Editing a minibinder against the Rho-GAP domain of conundrum

The target is the Rho-GAP domain of the Drosophila melanogaster Rho GTPase-activating protein conundrum: VSINALIRRDQQVTGTDSSLVPLFLEKLIGELLRRGSREEGLLRIGGHKQKTELLYNELESTFYQNPDNLDNLFRTATVHELSSLLKRWLRELPQPLLTNELIQLFYQCHTLPSIDQMNALSILCHLLPPENRNTLRSLLSFFNIIINLKDINKMNVHNVATIMAPSMFPPRYIHPSDNNSIAEQVRMAAQCCRLTNILILRGEKLF

The starting design is a 77-residue minibinder: MSDENLSESEKRKKFKKKIKKLKKDQKAFIKRMIEKGHLKSEEEVRRLRRFARRFIERMIKAFEKMIRRERRRRRRR

Structure prediction before any mutation:
């Protein structure tokens, strides 16, 4: 289910137009912050694989129809299962968070000098549809809260960027050809990690 | 301030200014790569310049698509 479809359904159910972030994601982030912001290795430690799969399939099969039941569903899972769910949700979106149209341009910012990468990334953030832009903004804010507690949770900016880069830049949109060598794939993954690091560090300044 | 509150004309002016800066910085970057000997042939120089131009062209196309999307949303009001 797409970000745009979730937001449209949320607006119909709640009768409000105030948020351009899926209610599912707001609740998931809230639970991760409440239960997990002080947990060592949050985002890095994986949840139970079968439980994460069940959670994801349940949400997708119901088209997130029961937002009032999200708290109950999340209560059945550990924070590590919820963090795995976040990563999977981002990876499995019908279009990537950074959109089909812009994700290659986001990636290609790696070809620019470091200072210009920040400018180009900020331009691209402003070119996103409002739903994608506000969702990205919310995610980057969440990552920065985790990083601000790194003395407790042991998750610094590099850790978060490394873990989250494949979800922010799903490989199928970055290197769609099977002809890429292993060395080339490793280089591309490193560039996505570096770009994710810049996005996190800039945070609100991108917007 | 959020760019969402800017008029179409203001958004276009701001975008043009940022793109002009990016073009200048790309040219300076390519010059430095040549001076440092990181580009070993005229073919490598031509490829990098072509890549830089295509990147800018795609940014402009994306901007125009964003403008058309915003016009459609306003008509639905």
């Amino acid at each position: 289910v797409s970000i745009n479809a979730l937001i449209r359904r949320d607006q119909q159910v709640t009768g409000t137009d105030s948020s351009l972030v899926p209610l599912f994601l707001e609740k998931l982030i809230g639970e991760l912050l409440r239960r997990g912001s002080r947990e060592e290795g949050l985002l890095r430690i994986g949840g139970h694989k079968q439980k994460t799969e069940l959670l994801y399939n349940e949400l997708e099969s119901t088209f997130y129809q029961n937002p009032d039941n999200l708290d109950n569903l999340f209560r059945t899972a550990t924070v590590h299962e919820l963090s795995s769910l976040l990563k999977r949700w981002l990876r499995e979106l019908p279009q990537p968070l950074l959109t089909n149209e812009l994700i290659q341009l986001f990636y290609q910012c790696h070809t620019l000098p470091s200072i210009d990468q920040m400018n180009a990334l900020s331009i691209l953030c402003h070119l996103l549809p409002p739903e994608n832009r506000n969702t990205l903004r919310s995610l980057l804010s969440f990552f920065n809260i985790i990083i601000n507690l790194k003395d407790i949770n042991k998750m610094n900016v590099h850790n978060v960027a490394t873990i989250m880069a494949p979800s922010m830049f799903p490989p199928r949109y970055i290197h769609p050809s099977d002809n890429n060598s292993i060395a080339e794939q490793v280089r591309m993954a490193a560039q996505c990690c570096r770009l994710t690091n810049i996005l996190i560090l800039r945070g609100e300044k991108l917007f | 301030m959020s760019d969402e509150n800017l008029s179409e004309s203001e958004k276009r002016k701001k975008f043009k200014k940022k793109i002009k800066k990016l073009k200048k910085d790309q040219k300076a970057f390519i010059k430095r790569m040549i001076e440092k000997g990181h580009l070993k042939s005229e073919e490598e120089v031509r490829r990098l310049r072509r890549f830089a131009r295509r990147f800018i062209e795609r940014m402009i196309k994306a901007f125009e698509k964003m403008i058309r999307r915003e016009r459609r949303r306003r008509r639905r009001r």

The site is mostly helical. Target residues L105, L112, A120, I123, L124 and L127 form a hydrophobic surface, accompanied by polar Q108, T111 and H126, acidic E101, D116 and E131, and basic R133 and R137. The binder meets it with two helices and an N-terminal loop. Every structure and outcome here is computed rather than measured.

Each variant is made from the best design so far, the incumbent, and is compared with it. Edits always name binder residues, and they are carried forward only when a variant becomes the incumbent.

Is a gain, a loss or no change predicted from F51H?

Result: A large gain, and this variant becomes the incumbent. In helix 2, the binder's F51 rests against target Q108 and T111. Histidine stays against T111 and adds a hydrogen bond to it, which suggests that a ring with polar nitrogens suits this polar part of the site.

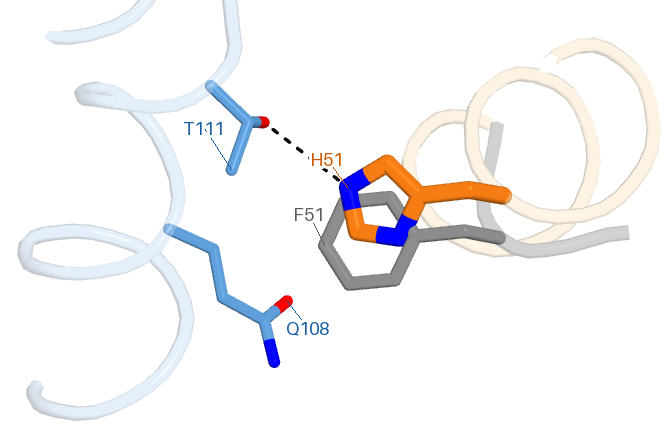
F51H beside target Q108 and T111, with the old side chain gray, the new one orange and target residues blue. Throughout, dashed lines are the polar contacts of just the one model drawn; some don't hold up in repeat predictions, and the text doesn't count them.

How do D25H and R58Y affect the computed favourability of binding?

Result: It drops sharply. In helix 1, histidine replaces a like-charge pairing with target D116 by a hydrogen bond. In helix 2, tyrosine keeps the arginine's contact with target L105 but loses its hydrogen bond to Q108. That loss may matter, but the two edits cannot be separated.

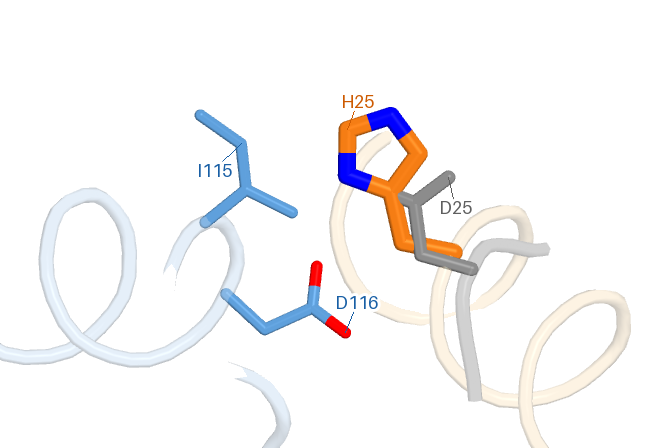
D25H beside target I115 and D116.

Is the variant with K18Y and M66K predicted to bind more strongly than the incumbent?

Result: No, far more weakly. The binder's K18 in helix 1 lies against target I123, and its M66 in helix 2 against target L127. The variant cannot be placed reliably, so its contacts are unknown. Putting a charge beside a leucine is one plausible cost.

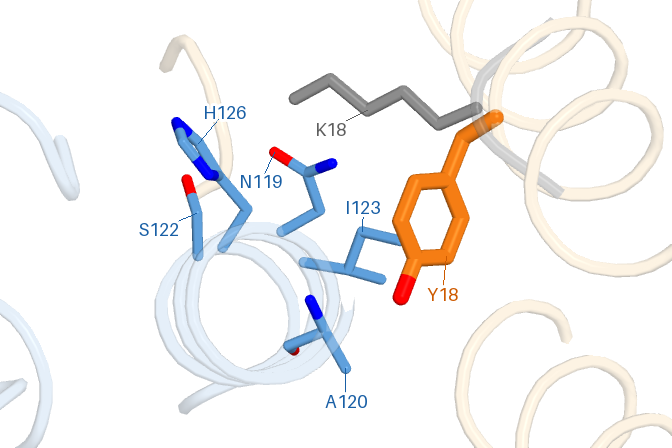
K18Y, overlaid on the incumbent's pose, near target A120, I123 and H126.

Does modelled binding survive L22R and F29I intact?

Result: No, it weakens greatly. Both positions are in helix 1, where L22 touches target L112 and D116, and F29 touches target P113. No dependable binding arrangement emerges afterwards. Arginine may fit poorly in a partly hydrophobic spot despite the nearby acid, though F29I could also be responsible.

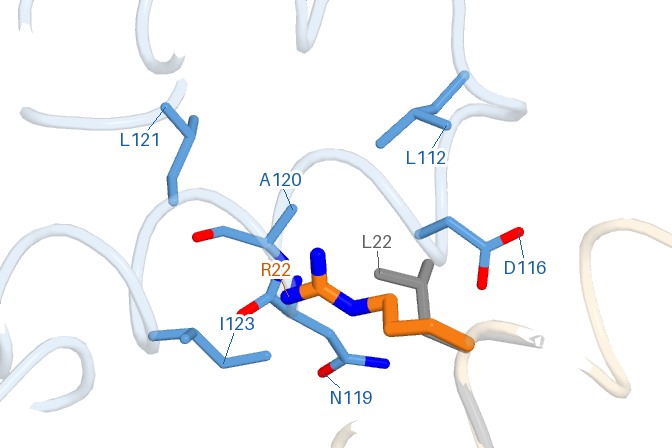
L22R, overlaid on the incumbent's pose, near target L112, D116 and A120.

Is complex formation expected to be favoured or disfavoured by R73Y?

Result: Strongly disfavoured. Late in helix 2, R73 forms a salt bridge with target E131, whereas neutral tyrosine finds no lasting partner. The binder's R69 also loses its hydrogen bond to the backbone of target L128. A new contact between binder F55 and target C109 apparently cannot compensate.

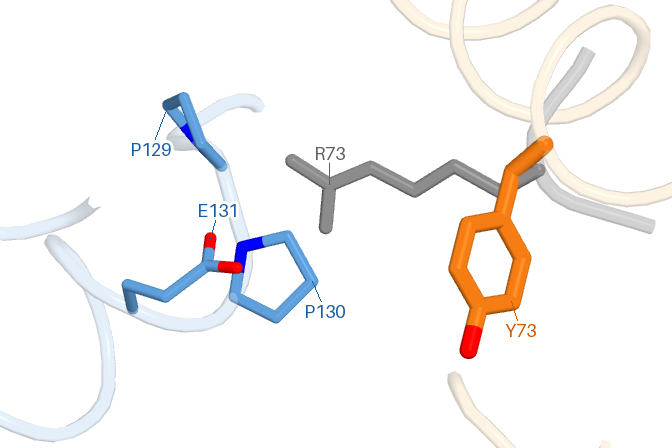
R73Y beside target P129, P130 and E131.

How does the F55V variant compare with the incumbent in predicted affinity?

Result: It falls far short. From helix 2, the phenylalanine ring spans target L105, Q108 and L112. With valine the binder sits differently, and position 55 meets target L127 instead. A large side chain here probably helps hold the helix in place.

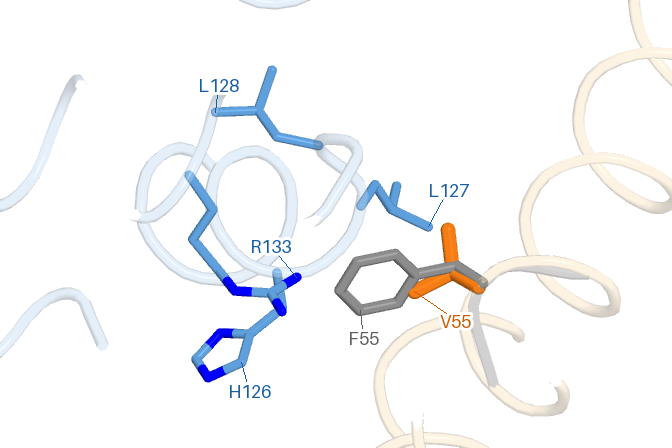
F55V, with the old binder overlaid on the new pose, near target H126, L127 and L128.

Does E4R bring a predicted gain, a loss or no change?

Result: A large loss. E4, in the binder's N-terminal loop, forms a salt bridge with target R133. Arginine makes no persistent contact, and binder K65 also loses touch with target E101. The likely cause is that a positive side chain cannot replace an acid beside a basic residue.

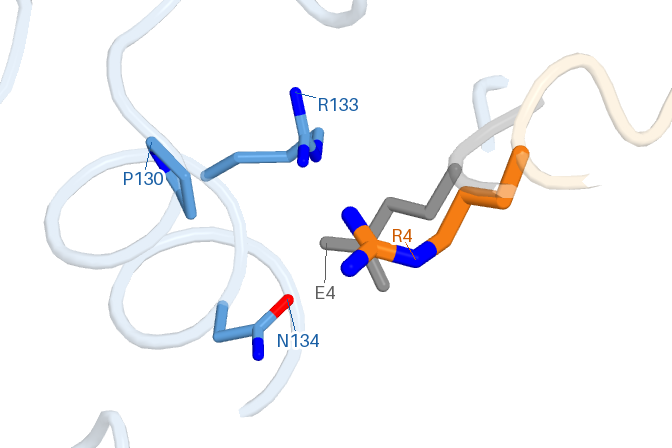
E4R near target P130, R133 and N134.

What does R75A do to the computed favourability of binding?

Result: It is essentially unaffected, and the edit is not kept. Neither arginine nor alanine at this position near the end of helix 2 engages the target steadily. Binder K65 again loses its contact with target E101, which suggests that this contact counts for little.

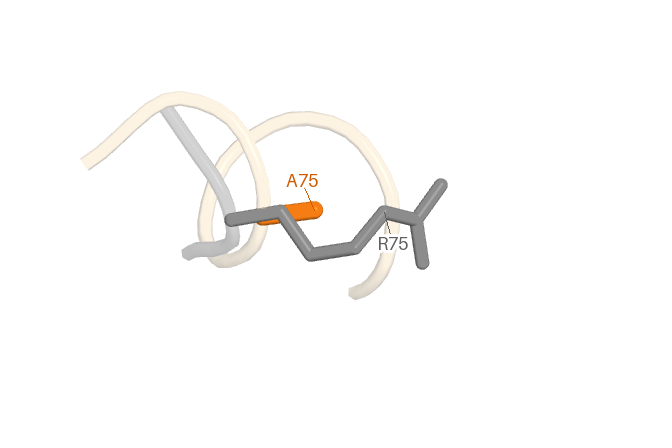
R75A, with no target residue close enough to draw.

Do D3E and F15H make a stronger predicted binder than the incumbent?

Result: No, a much weaker one. The loop residue D3 hydrogen-bonds to target H126, and F15 in helix 1 leans on target I123. The variant has no trustworthy placement. A longer acid might misalign the hydrogen bond, or polar histidine might be a poor partner for isoleucine.

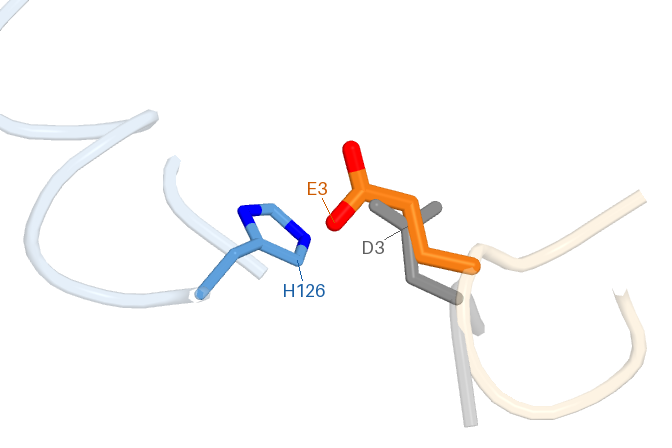
D3E, overlaid on the incumbent's pose, beside target H126.

Does predicted binding come through R69Y intact?

Result: No, it weakens severely. In helix 2, R69 hydrogen-bonds to the backbone of target L127 and L128 and lies against P129. With tyrosine, the binder's position becomes uncertain. Arginine can donate hydrogen bonds to several backbone carbonyls at once, a role that a single hydroxyl probably cannot fill.

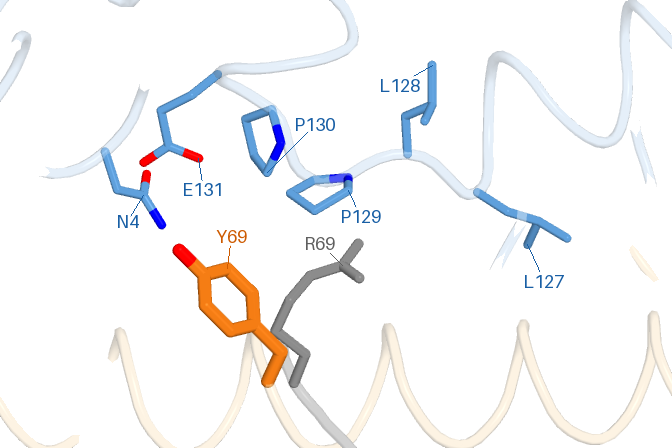
R69Y near target L127, L128 and P129.

Do F55T and R69A favour or disfavour the modelled complex?

Result: They heavily disfavour it. The binder shifts, and position 55 leaves target L105, Q108 and L112 to touch L127 and hydrogen-bond to its backbone. Alanine at 69 keeps none of the arginine's contacts. Both positions have suffered from single edits, so either could contribute here.

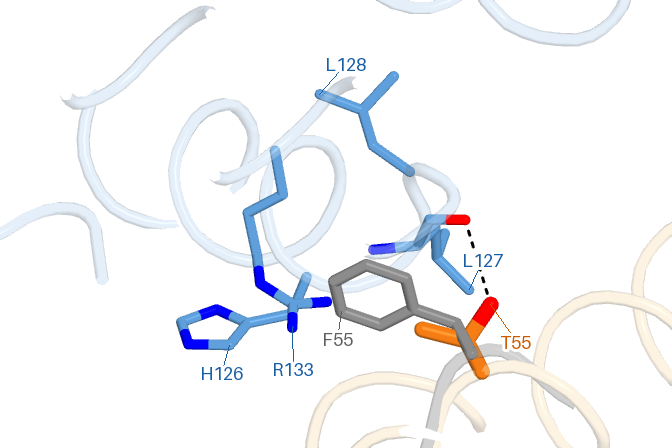
F55T, with the old binder overlaid on the new pose, near target H126, L127 and L128.

Where does the M66A variant stand against the incumbent in expected affinity?

Result: Far below it. Alanine still touches target L127, as methionine does, but offers much less hydrophobic surface. Elsewhere on helix 2, H51 loses its hydrogen bond and packing with target T111, while F55 gains contact with target C109. Methionine's bulk may therefore help seat the whole helix.

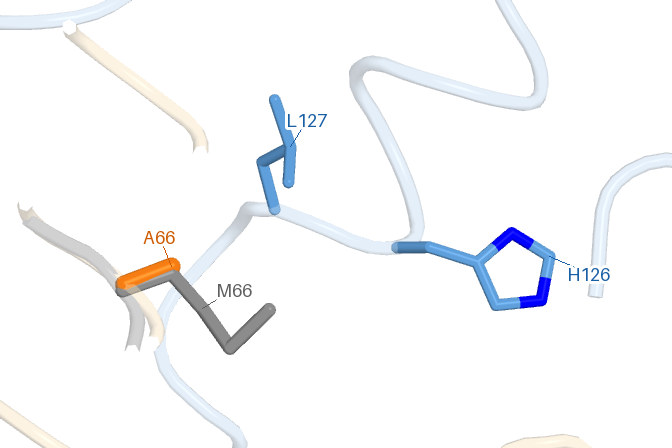
M66A beside target H126 and L127.

Is the prediction for D3T with F29Y a gain, a loss or no change?

Result: A large loss. Threonine stays against target H126 but lacks the aspartate's hydrogen bond, while tyrosine preserves the contact with target P113. Binder D25 and Q26 also stop packing against target D116 and L112, respectively. Either edit could lie behind this apparent loosening of helix 1.

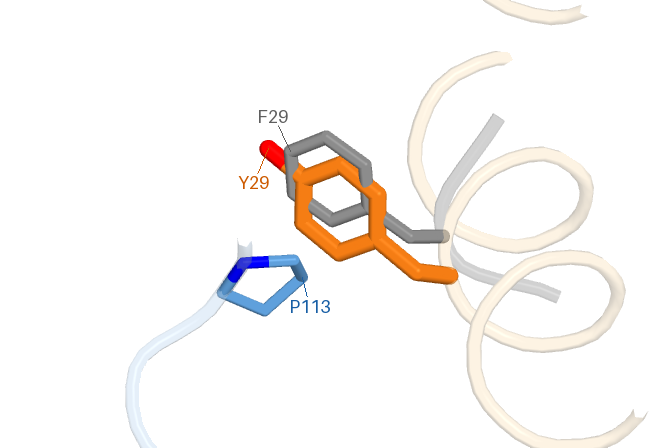
F29Y beside target P113.

How does the computed favourability of binding respond to L22I?

Result: It goes up, and the variant becomes the incumbent, carrying F51H and L22I. Leucine touches target L112 and D116, whereas isoleucine touches D116 and A120. Branching closer to the backbone may fit this spot better while keeping it hydrophobic. The gain comes even though binder R69 now sits near the like charge of target R133.

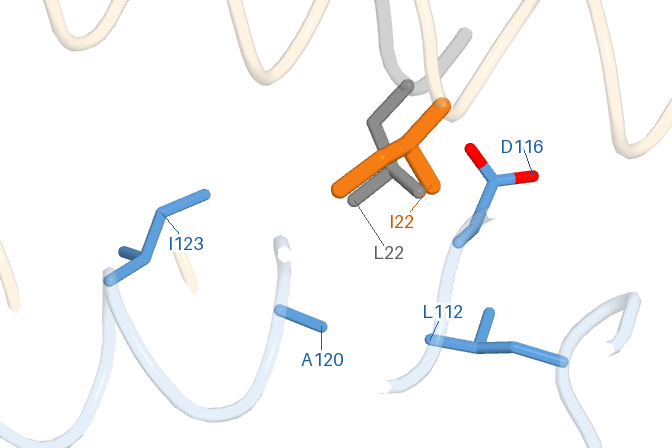
L22I among target L112, D116, A120 and I123.

Is the variant with E4K and A62V expected to bind more tightly than the incumbent?

Result: No, far less tightly. In this incumbent, binder E4 pairs with target R137, and A62 in helix 2 only grazes target L102, L105 and L127. The variant cannot be positioned with confidence. The charge reversal resembles E4R, and valine may add crowding, but neither effect is isolated.

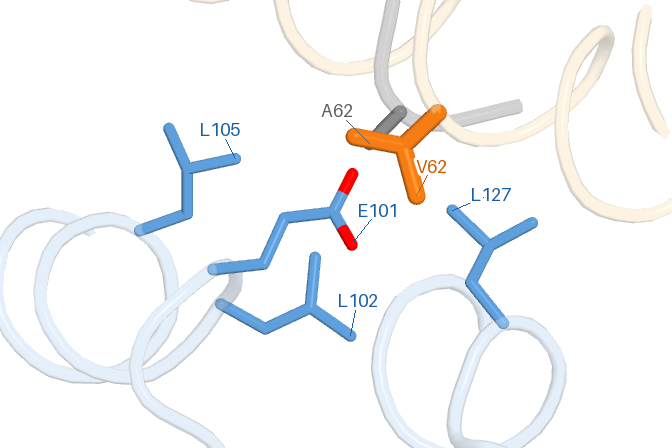
A62V near target E101, L102, L105 and L127.

Does modelled binding remain intact with A62H?

Result: No, it weakens greatly. Alanine's light touch on target L102, L105 and L127 gives way to a complex with no reliable geometry. The space facing these leucines seems too tight, or too hydrophobic, for a polar ring.

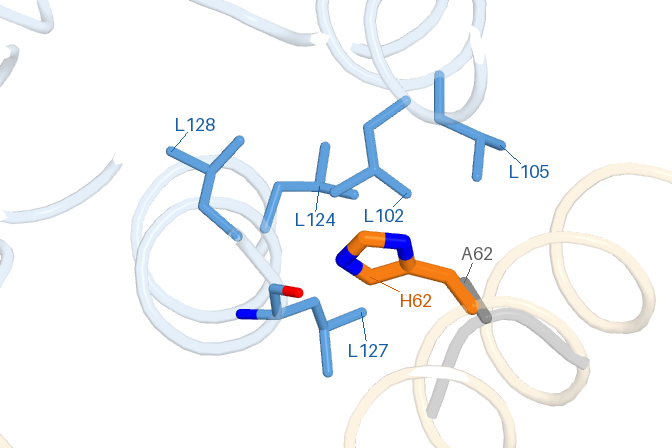
A62H, overlaid on the incumbent's pose, near target L102, L105 and L127.

Is complex formation predicted to be favoured or disfavoured by F29Q with F55W?

Result: Favoured, and both edits join the incumbent. Glutamine maintains the contact with target P113. Tryptophan retains target L105, Q108 and L112, reaches A120 as well, and hydrogen-bonds to the backbone of L105. Its larger ring and NH group offer a plausible explanation, although the credit belongs to the pair.

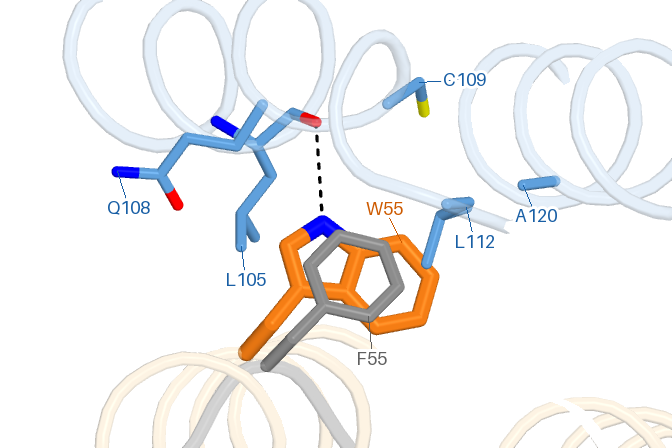
F55W among target L105, Q108, L112 and A120.

How does the predicted affinity of the D25K variant compare with the incumbent's?

Result: It falls far short. Lysine turns a like-charge pairing with target D116 into a salt bridge. However, binder K21 loses its own bridge to that residue, and binder I22 loses its packing there. The new lysine seems to compete for a partner that is already engaged.

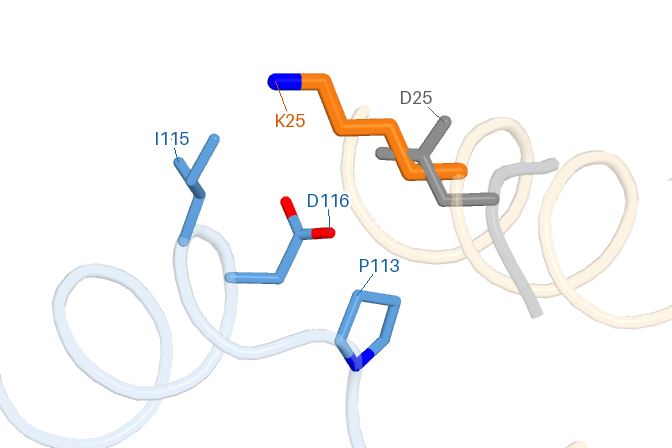
D25K near target P113, I115 and D116.

The best design overall carries L22I, F29Q, F51H and F55W, has a confidently modelled interface, and is predicted to bind far better than the start: MSDENLSESEKRKKFKKKIKKIKKDQKAQIKRMIEKGHLKSEEEVRRLRRHARRWIERMIKAFEKMIRRERRRRRRR

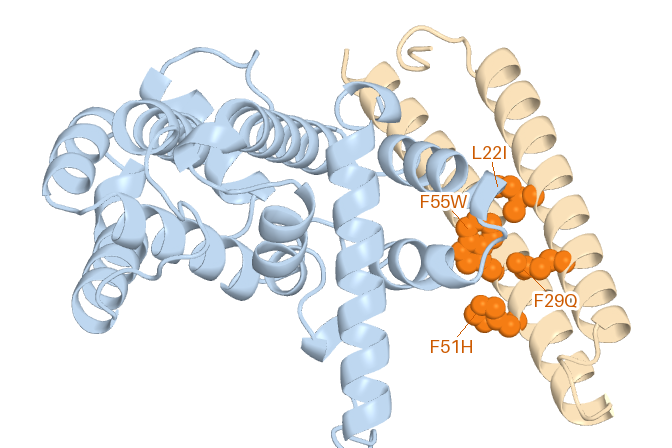
The final complex, with the target pale blue, the binder pale orange and the side chains that differ from the start as orange spheres.

The predictions favour a binder that covers the target's hydrophobic surface with side chains of closely matched size. Binder position 55 wants a large aromatic against target L105, Q108 and L112, with tryptophan, tried only alongside glutamine at 29, in the best design. Isoleucine is preferred to leucine at 22, methionine to alanine at 66, and small alanine to histidine at 62. Binder F15, M59 and F63 complete the cover over target I123, L124 and L127, though none is tested alone.

Around this core, the predictions favour specific polar partners: histidine at binder position 51 for target T111, an acid at 4 for target R133 and R137, arginine at 69 for the target backbone at L127 and L128, and arginine at 73 for target E131. Keeping binder D3, K18 and R58 is prudent, although that evidence comes only from paired edits.

The changes to avoid are shrinking binder positions 55 or 66, enlarging 62, reversing the charge at 4, and replacing the arginines at 69 or 73 with tyrosine. Near target D116, the predictions favour leaving binder K21 and D25 in place. Both variants that remove the apparent charge clash fare much worse, so a new contact has to be weighed against those lost along with it.